# Changing a minibinder against a HIRAN domain-containing protein

The target, a HIRAN domain-containing protein from Rhodobacterales: MASVNIDPSDLVGDSETTLVLAEFGEDPELPQARIFIAGLQYYDYNAVDDILGRIRPKRGDRLQLVRQPENPYDGNAVEVWWRNGRLQLGHLPRDVATKVAPLIDAGDAIRCYAVNSGNGESWSVQALLISEHLPEELSGG

The starting 78-residue minibinder: SRRERLRRERERFEENYPEFQAKAEEIARKYADDPKLARDQLFDLGSLFDLEINSISKRGDTYYVQFASGHKLIAKIN

Predicted starting complex, target first:
Amino acid sequence: MASVNIDPSDLVGDSETTLVLAEFGEDPELPQARIFIAGLQYYDYNAVDDILGRIRPKRGDRLQLVRQPENPYDGNAVEVWWRNGRLQLGHLPRDVATKVAPLIDAGDAIRCYAVNSGNGESWSVQALLISEHLPEELSGG
Amino acid sequence: SRRERLRRERERFEENYPEFQAKAEEIARKYADDPKLARDQLFDLGSLFDLEINSISKRGDTYYVQFASGHKLIAKIN
């Protein structure tokens, strides 16, 4: 926002992650993973809310993770919420959720930030997961 | 600085923990039959105390709330 100077030439994918890390003072050496938010089309994403306006996260918005360990269809389900738990954007993808759910259940301080706003279509929004204990197979790198 | 922001977050949590804990348990009991509403109320409570929440998990009768400060809180229905 106004506190961040963004050069257009820095809007490549790695620079978006760098901007998020810098804004929130995250340690860039901690394990991190850039993932797509699944299920955007089934929840509140891109709808118009009377109070919040169009429901699209902005780069750097904090996202909240909600666990459903007693979910009879997927015991590893992890929901992704926005605006301090007010509106659901979607879920972590299944393969990501299986690795993240145990961390949440163990009380890990895993953080989730929006990387972009998307364009209203499914799979158009990415988030950054960061945690001291994030599995390397998610980090990609 | 990053360390200073974390320090302030931790101090805010520690100053408010007893009151937050009591209110969180009240929420868990009051909305025992509506866990979605209970989670909404727990997030609202975080906002009221200016405590950022990373995640909420409910297992059985127990809510586990993990904060940006690094702390976690357990709110039991029983």
């Amino acid at each position: 926002m106004a506190s961040v100077n963004i050069d257009p030439s820095d809007l490549v994918g790695d620079s978006e992650t760098t901007l998020v890390l810098a804004e929130f003072g995250e340690d860039p050496e901690l394990p991190q993973a850039r993932i797509f938010i699944a299920g955007l089309q089934y929840y509140d994403y891109n709808a118009v809310d009377d109070i919040l306006g169009r429901i699209r996260p902005k780069r750097g918005d904090r996202l909240q993770l909600v666990r459903q360990p007693e979910n009879p269809y997927d015991g590893n389900a992890v929901e992704v919420w926005w605006r301090n738990g007010r509106l659901q954007l979607g879920h972590l993808p299944r393969d990501v959720a299986t690795k993240v759910a145990p961390l949440i259940d163990a009380g890990d301080a895993i953080r989730c930030y929006a990387v972009n706003s998307g364009n209203g279509e499914s799979w158009s929004v990415q988030a950054l997961l960061i945690s001291e204990h994030l599995p390397e197979e998610l980090s990609g790198g | 600085s990053r360390r200073e922001r974390l320090r302030r977050e931790r101090e805010r949590f520690e100053e408010n923990y007893p009151e937050f804990q009591a209110k969180a348990e009240e929420i868990a009991r009051k909305y025992a039959d509506d866990p979605k509403l209970a989670r909404d109320q727990l997030f609202d409570l975080g906002s009221l105390f200016d405590l950022e929440i990373n995640s909420i998990s409910k297992r059985g009768d127990t809510y586990y709330v993990q904060f940006a400060s690094g702390h976690k809180l357990i709110a039991k229905i029983n």

The site centres on a target strand running from Gln64 to Arg67. The binder's first strand pairs with it, Asn54 and Ile56 making backbone hydrogen bonds to target Leu65, and Ile56 also to target Arg67. From the binder's second helix, Phe43 covers target Gln64, Val66, Asn84 and Gly85. Binder Glu52 forms a salt bridge with target Arg62, and the first helix reaches target Phe24 to Glu26.

Every structure and effect described here comes from computational prediction rather than measurement. Each mutant is built on the template, meaning the best design so far, and compared with it. Residues are the binder's unless identified as the target's.

## S55A

In terms of predicted binding, S55A is neither a gain nor a loss. Alanine rests against target Leu65 as serine does, suggesting that this first-strand position can do without a hydroxyl. The template keeps serine.

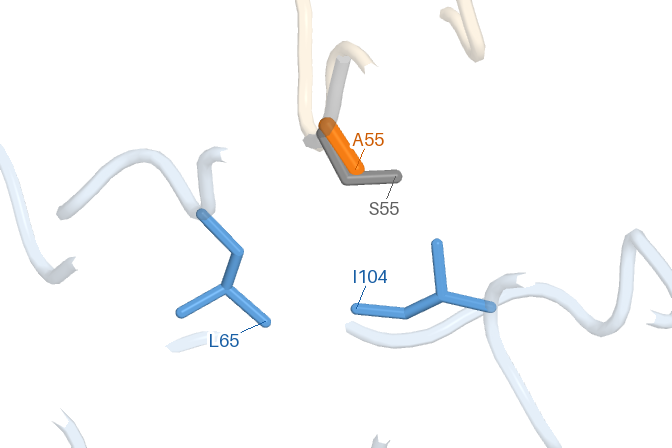
S55A beside target Leu65 and Ile104, with the old side chain gray, the new one orange and target residues blue. In every panel, a dashed line is a polar contact in that particular model; the text counts only contacts that most of the models share.

## R2Y+R5N+Q66I

The R2Y+R5N+Q66I mutant is predicted to bind far worse. In the template's first helix, Arg2 lies against target Gly25 and Glu26, and Arg5 hydrogen-bonds to the backbone of target Phe24. Second-strand Gln66 meets target Asp108 and Ala109. The mutant cannot be placed reliably, and no single change can be blamed.

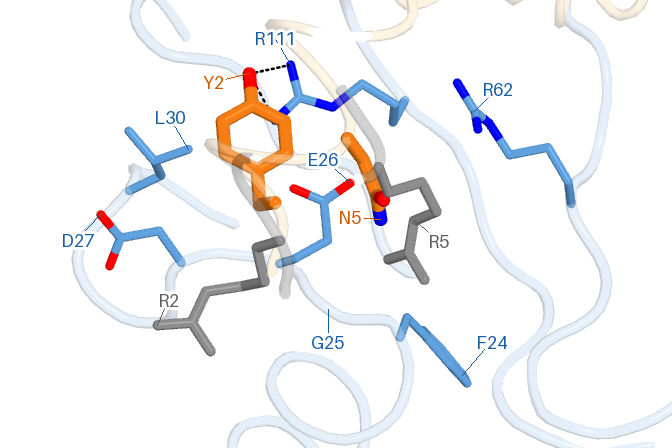
R2Y and R5N near target Phe24, Gly25 and Glu26.

## E52W

The E52W substitution sharply reduces predicted affinity. Tryptophan cannot reproduce the loop glutamate's salt bridge to target Arg62. Lost charge or added bulk could be responsible, but the mutant's position is too uncertain to tell.

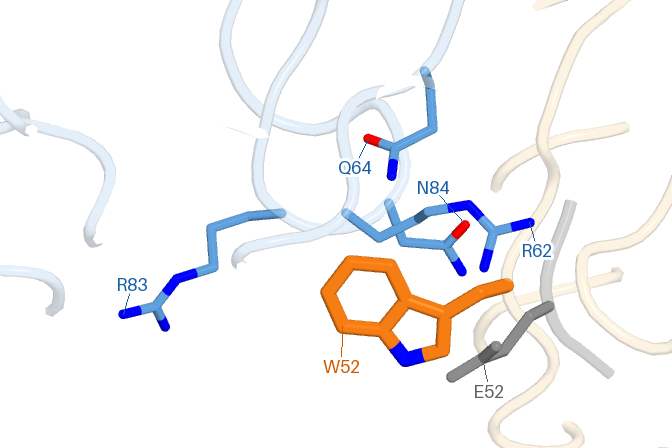
E52W near target Arg62, Gln64 and Asn84.

## R39E+D40A+F43L

For modelled binding, R39E+D40A+F43L is a long step backward. In the template's second helix, Arg39 contacts target Val66, Asp40 grazes target Gly85, and Phe43 spans both. The mutant reverses a charge, removes another and gives up an aromatic ring. These effects cannot be separated, and no dependable complex emerges.

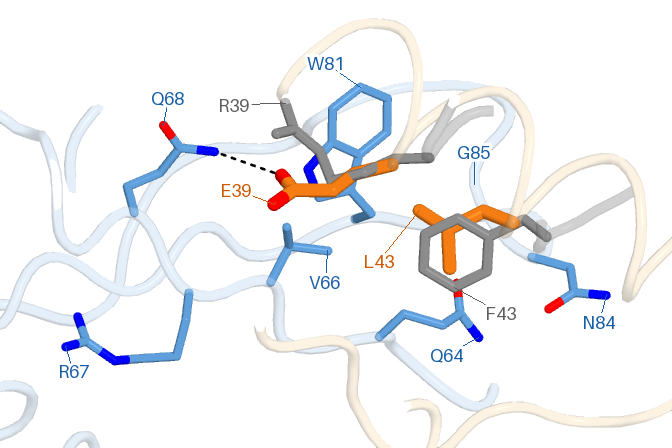
F43L and R39E near target Gln64, Val66 and Asn84.

## N54Q

With N54Q, the design is expected to bind far worse. Asn54 pairs with the backbone of target Leu65 and leans on target Arg111. Glutamine keeps the amide and adds only a methylene, so without a trustworthy mutant structure the large loss is unexplained.

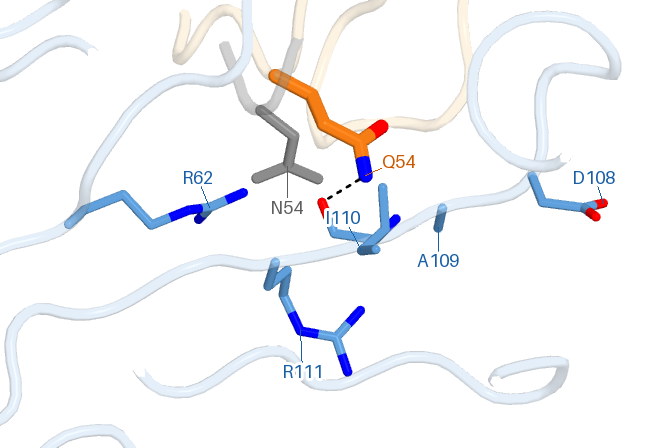
N54Q near target Ala109, Ile110 and Arg111.

## N54S

The N54S substitution greatly lowers computed affinity. Shortening this strand side chain also leaves the binding mode unresolved. Serine could in principle make the same backbone bond, so this template seems to depend on something further that asparagine supplies.

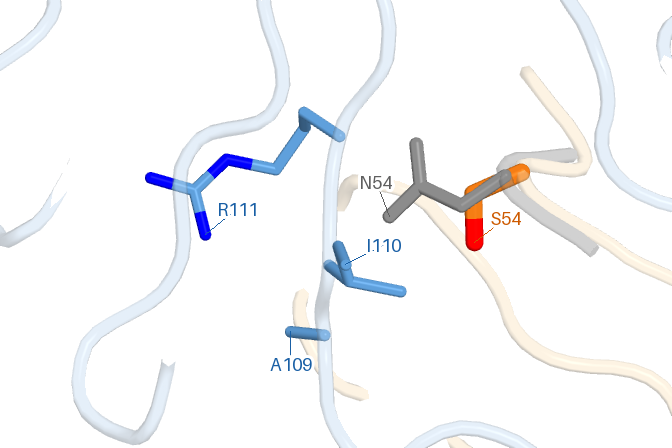
N54S laid onto the template's pose, near target Ala109, Ile110 and Arg111.

## I53Y

In predicted binding, I53Y is a step backward. Ile53, in the loop before the pairing strand, only brushes target Gln64. A larger aromatic group might disturb that loop, though the mutant's placement is too doubtful to show it.

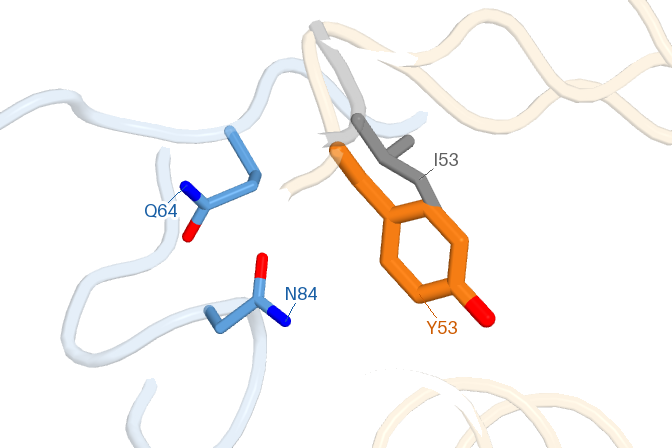
I53Y near target Gln64 and Asn84.

## R5Y+D40E+I56F

The R5Y+D40E+I56F mutant binds worse in the prediction. It replaces the arginine bonded to target Phe24, lengthens the acid near target Gly85, and enlarges the residue paired with target Leu65 and Arg67. Branched isoleucine suits strands, but with no reliable complex, its loss is only one possible cause.

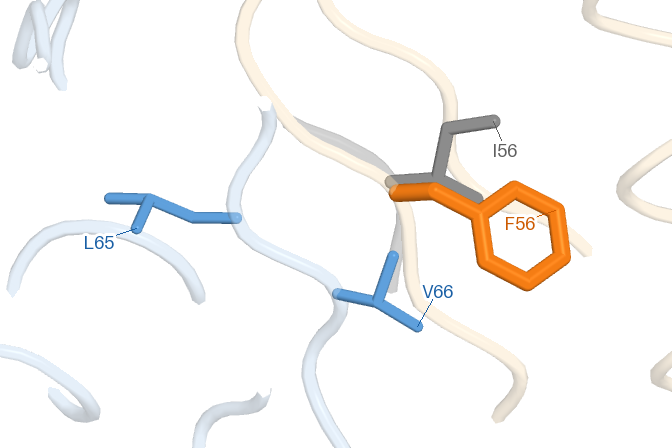
I56F beside target Leu65 and Val66.

## F20I+Q66N+K72T

Together, F20I+Q66N+K72T greatly enhance predicted affinity and give a new template. Position 20, in the first helix, has no lasting target contact before or after. Asn66 keeps target Ala109 but leaves Asp108, and third-strand Thr72 only skims target Gly107, where lysine rested.

Elsewhere, Arg39 gains a salt bridge to target Glu70, and the backbones of Leu51 and Ile53 hydrogen-bond to target Asn84 and Gln64, respectively. The smaller side chains may let the binder settle better, although none can be credited alone.

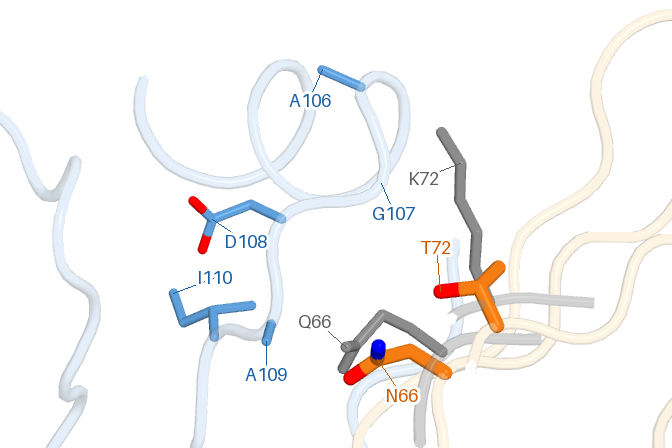
Q66N and K72T near target Gly107, Asp108 and Ala109.

## A68D

In terms of computed binding, A68D is an improvement, and it joins the template. The loop alanine simply touches target Arg62, whereas aspartate forms a salt bridge with it and contacts target Arg111. An acid plausibly suits this basic patch. The binder also shifts: Arg2 gains a salt bridge to target Glu26, while Arg39 loses its bridge to target Glu70 and Phe43 leaves target Val66.

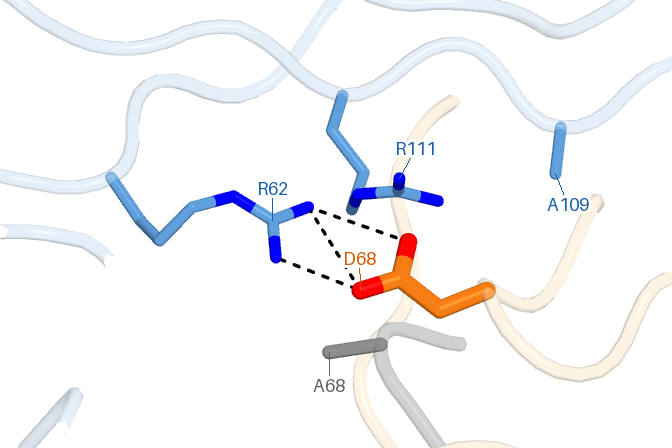
A68D near target Arg62, Ala109 and Arg111.

## F67D

The F67D mutant is predicted to bind far worse. Either residue makes only marginal contact with target Ala109, and small contact shifts elsewhere hardly explain the loss. Second-strand Phe67 may support the binder's own fold, a role that charged aspartate would fill poorly.

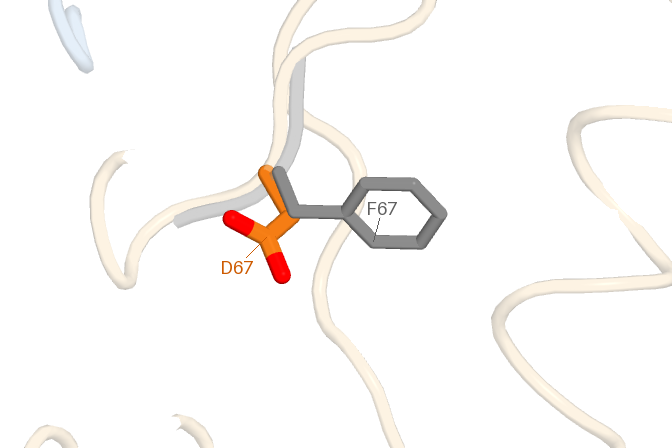
F67D, with no target residue close enough to draw.

## D40A

The D40A substitution enhances modelled affinity and is carried forward. Aspartate lightly touches target Gly85 and Arg86, and alanine brushes these and target Asn84. One helical turn away, Asp44 gains a hydrogen bond to target Asn84. Alanine may steady the helix or relieve repulsion between the two acids. This change was also in the much poorer R39E+D40A+F43L mutant, so a losing combination need not condemn each member.

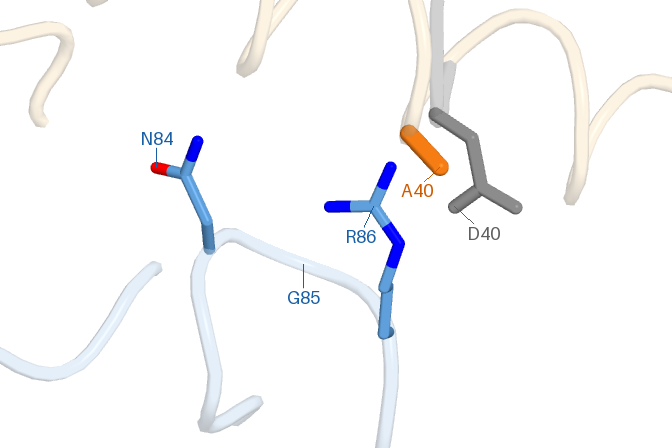
D40A near target Asn84, Gly85 and Arg86.

## R2K+D44E+N54Q

For predicted binding, R2K+D44E+N54Q is level with the template. Lys2 preserves the salt bridge to target Glu26 and adds a hydrogen bond to target Tyr113. Glu44 preserves a bridge to target Arg86 but loses the bond to target Asn84. Gln54 retains strand pairing and bonds to the backbone of target Ile110. Costly earlier, N54Q is tolerated here, perhaps thanks to the newer template or its companion changes.

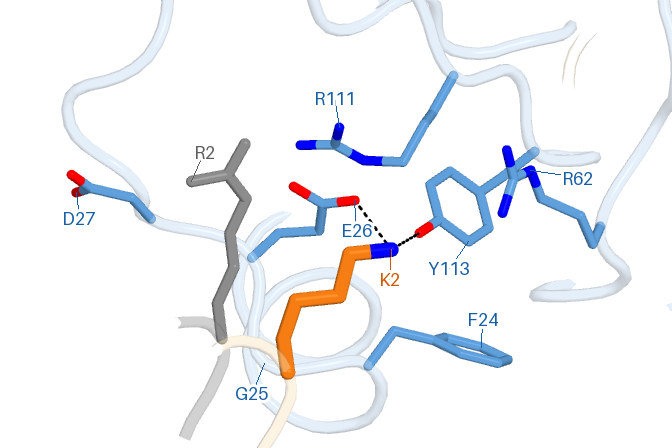
R2K near target Glu26, Arg111 and Tyr113.

## R59M

With R59M, the design is expected to bind about the same. First-strand Arg59 bridges to target Asp105 but sits near positively charged target Arg67. Methionine keeps contact with target Pro69 and adds target Glu70. Removing an attraction and a repulsion together may cancel out.

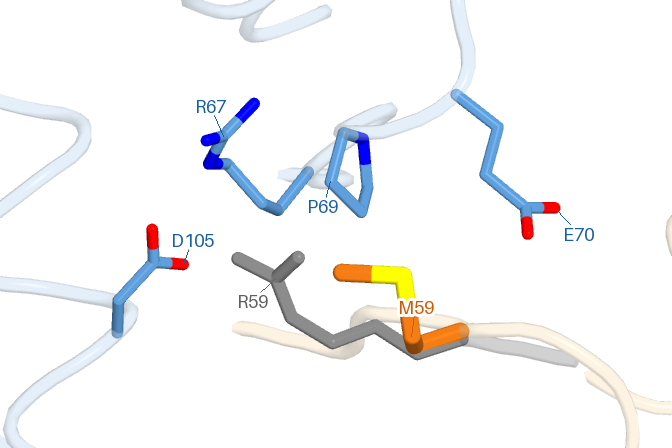
R59M near target Arg67, Pro69, Glu70 and Asp105.

## R2Y+D50G+N54S

The R2Y+D50G+N54S combination is neutral for computed affinity. Tyr2 trades the salt bridge with target Glu26 for broader contact and a hydrogen bond to target Arg111. Loop position 50 has no persistent target contact either way. Ser54 loses the backbone bond to target Leu65, while the Ile53 backbone gains one to target Arg62. These exchanges may balance.

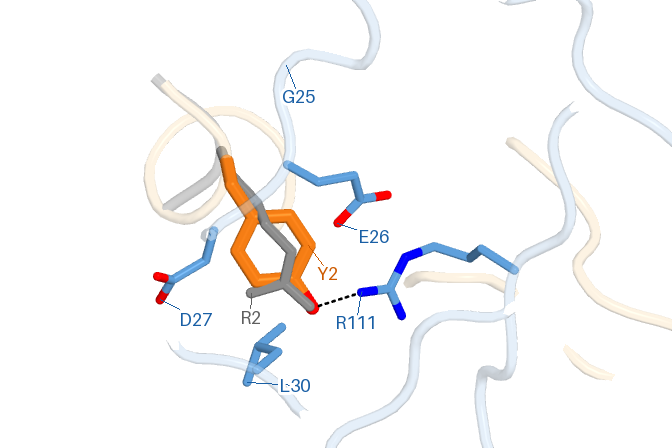
R2Y near target Glu26, Asp27, Leu30 and Arg111.

## N54L

In modelled binding, N54L brings neither gain nor loss. Leucine keeps the backbone bond to target Leu65 and contact with target Ala109, exchanging target Ile110 for Arg111. Although a few contacts elsewhere disappear, this template apparently needs no amide here.

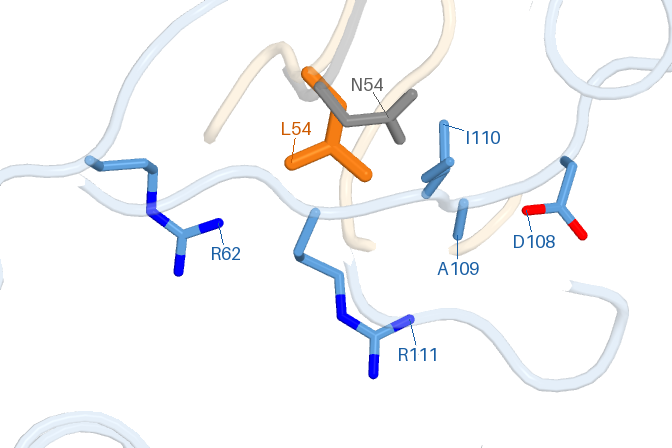
N54L near target Ala109, Ile110 and Arg111.

## S47N

The S47N mutant is predicted to bind about as well as the template. Second-helix Ser47 hydrogen-bonds to target Asn84, which asparagine only grazes. That bond seems dispensable, perhaps because Phe43 and Asp44 also engage the same residue.

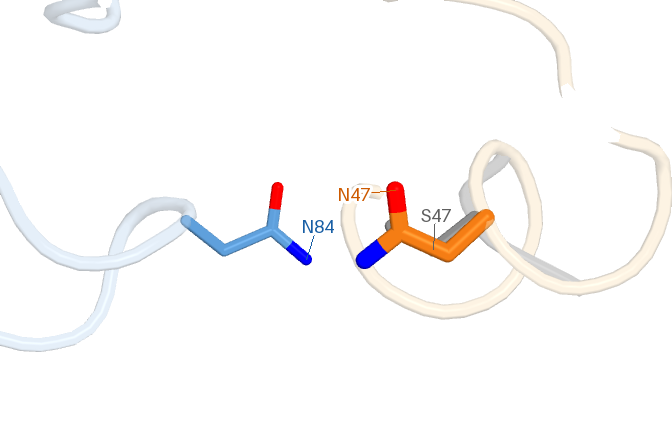
S47N beside target Asn84.

## R2K

Alone, R2K is neutral with respect to predicted affinity. Lysine still touches target Glu26 but loses the salt bridge, and hydrogen-bonds to target Tyr113, possibly in compensation. Its charge lies near target Arg62 and Arg111. The template keeps arginine.

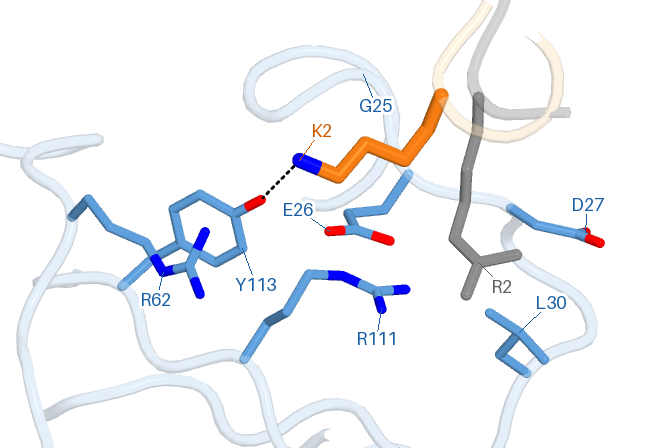
R2K near target Glu26, Arg62, Arg111 and Tyr113.

## What this target wants from a binder

The best design carries F20I+D40A+Q66N+A68D+K72T: SRRERLRRERERFEENYPEIQAKAEEIARKYADDPKLARAQLFDLGSLFDLEINSISKRGDTYYVNFDSGHTLIAKIN

It is predicted to bind far better than the starting design, with a confidently modelled interface.

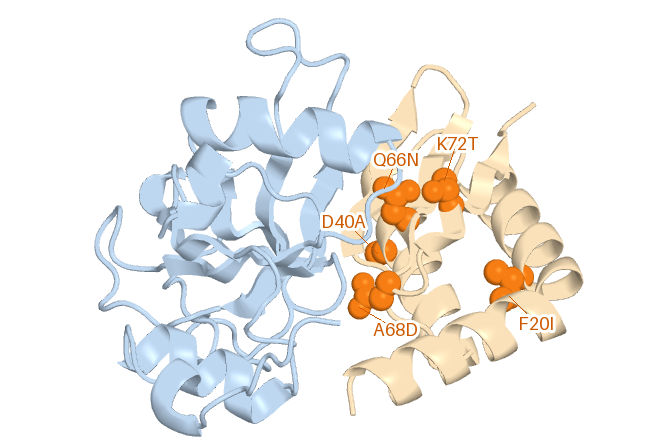
The final complex, with the target pale blue, the binder pale orange and side chains that differ from the start as orange spheres.

The predictions favor a binder strand whose positions 54 and 56 pair with the backbone of target Leu65 and Arg67. Beside it, a helix presents aromatic Phe43 to target Gln64, Asn84 and Gly85, and an acid at 44 to target Arg86, with alanine preferred over aspartate at 40. They also favor acids at 52 and 68 around target Arg62, and the smaller Ile20, Asn66 and Thr72 as a set.

In the improved design, positions 2, 47, 54 and 59 accept other side chains without predicted benefit, though 54 is sensitive in the starting design. The predictions argue against large aromatics at 52 or 53, against replacing Phe67 with an acid and, less certainly, against changing Arg5, Arg39, Phe43 or Ile56, which are altered only in losing combinations.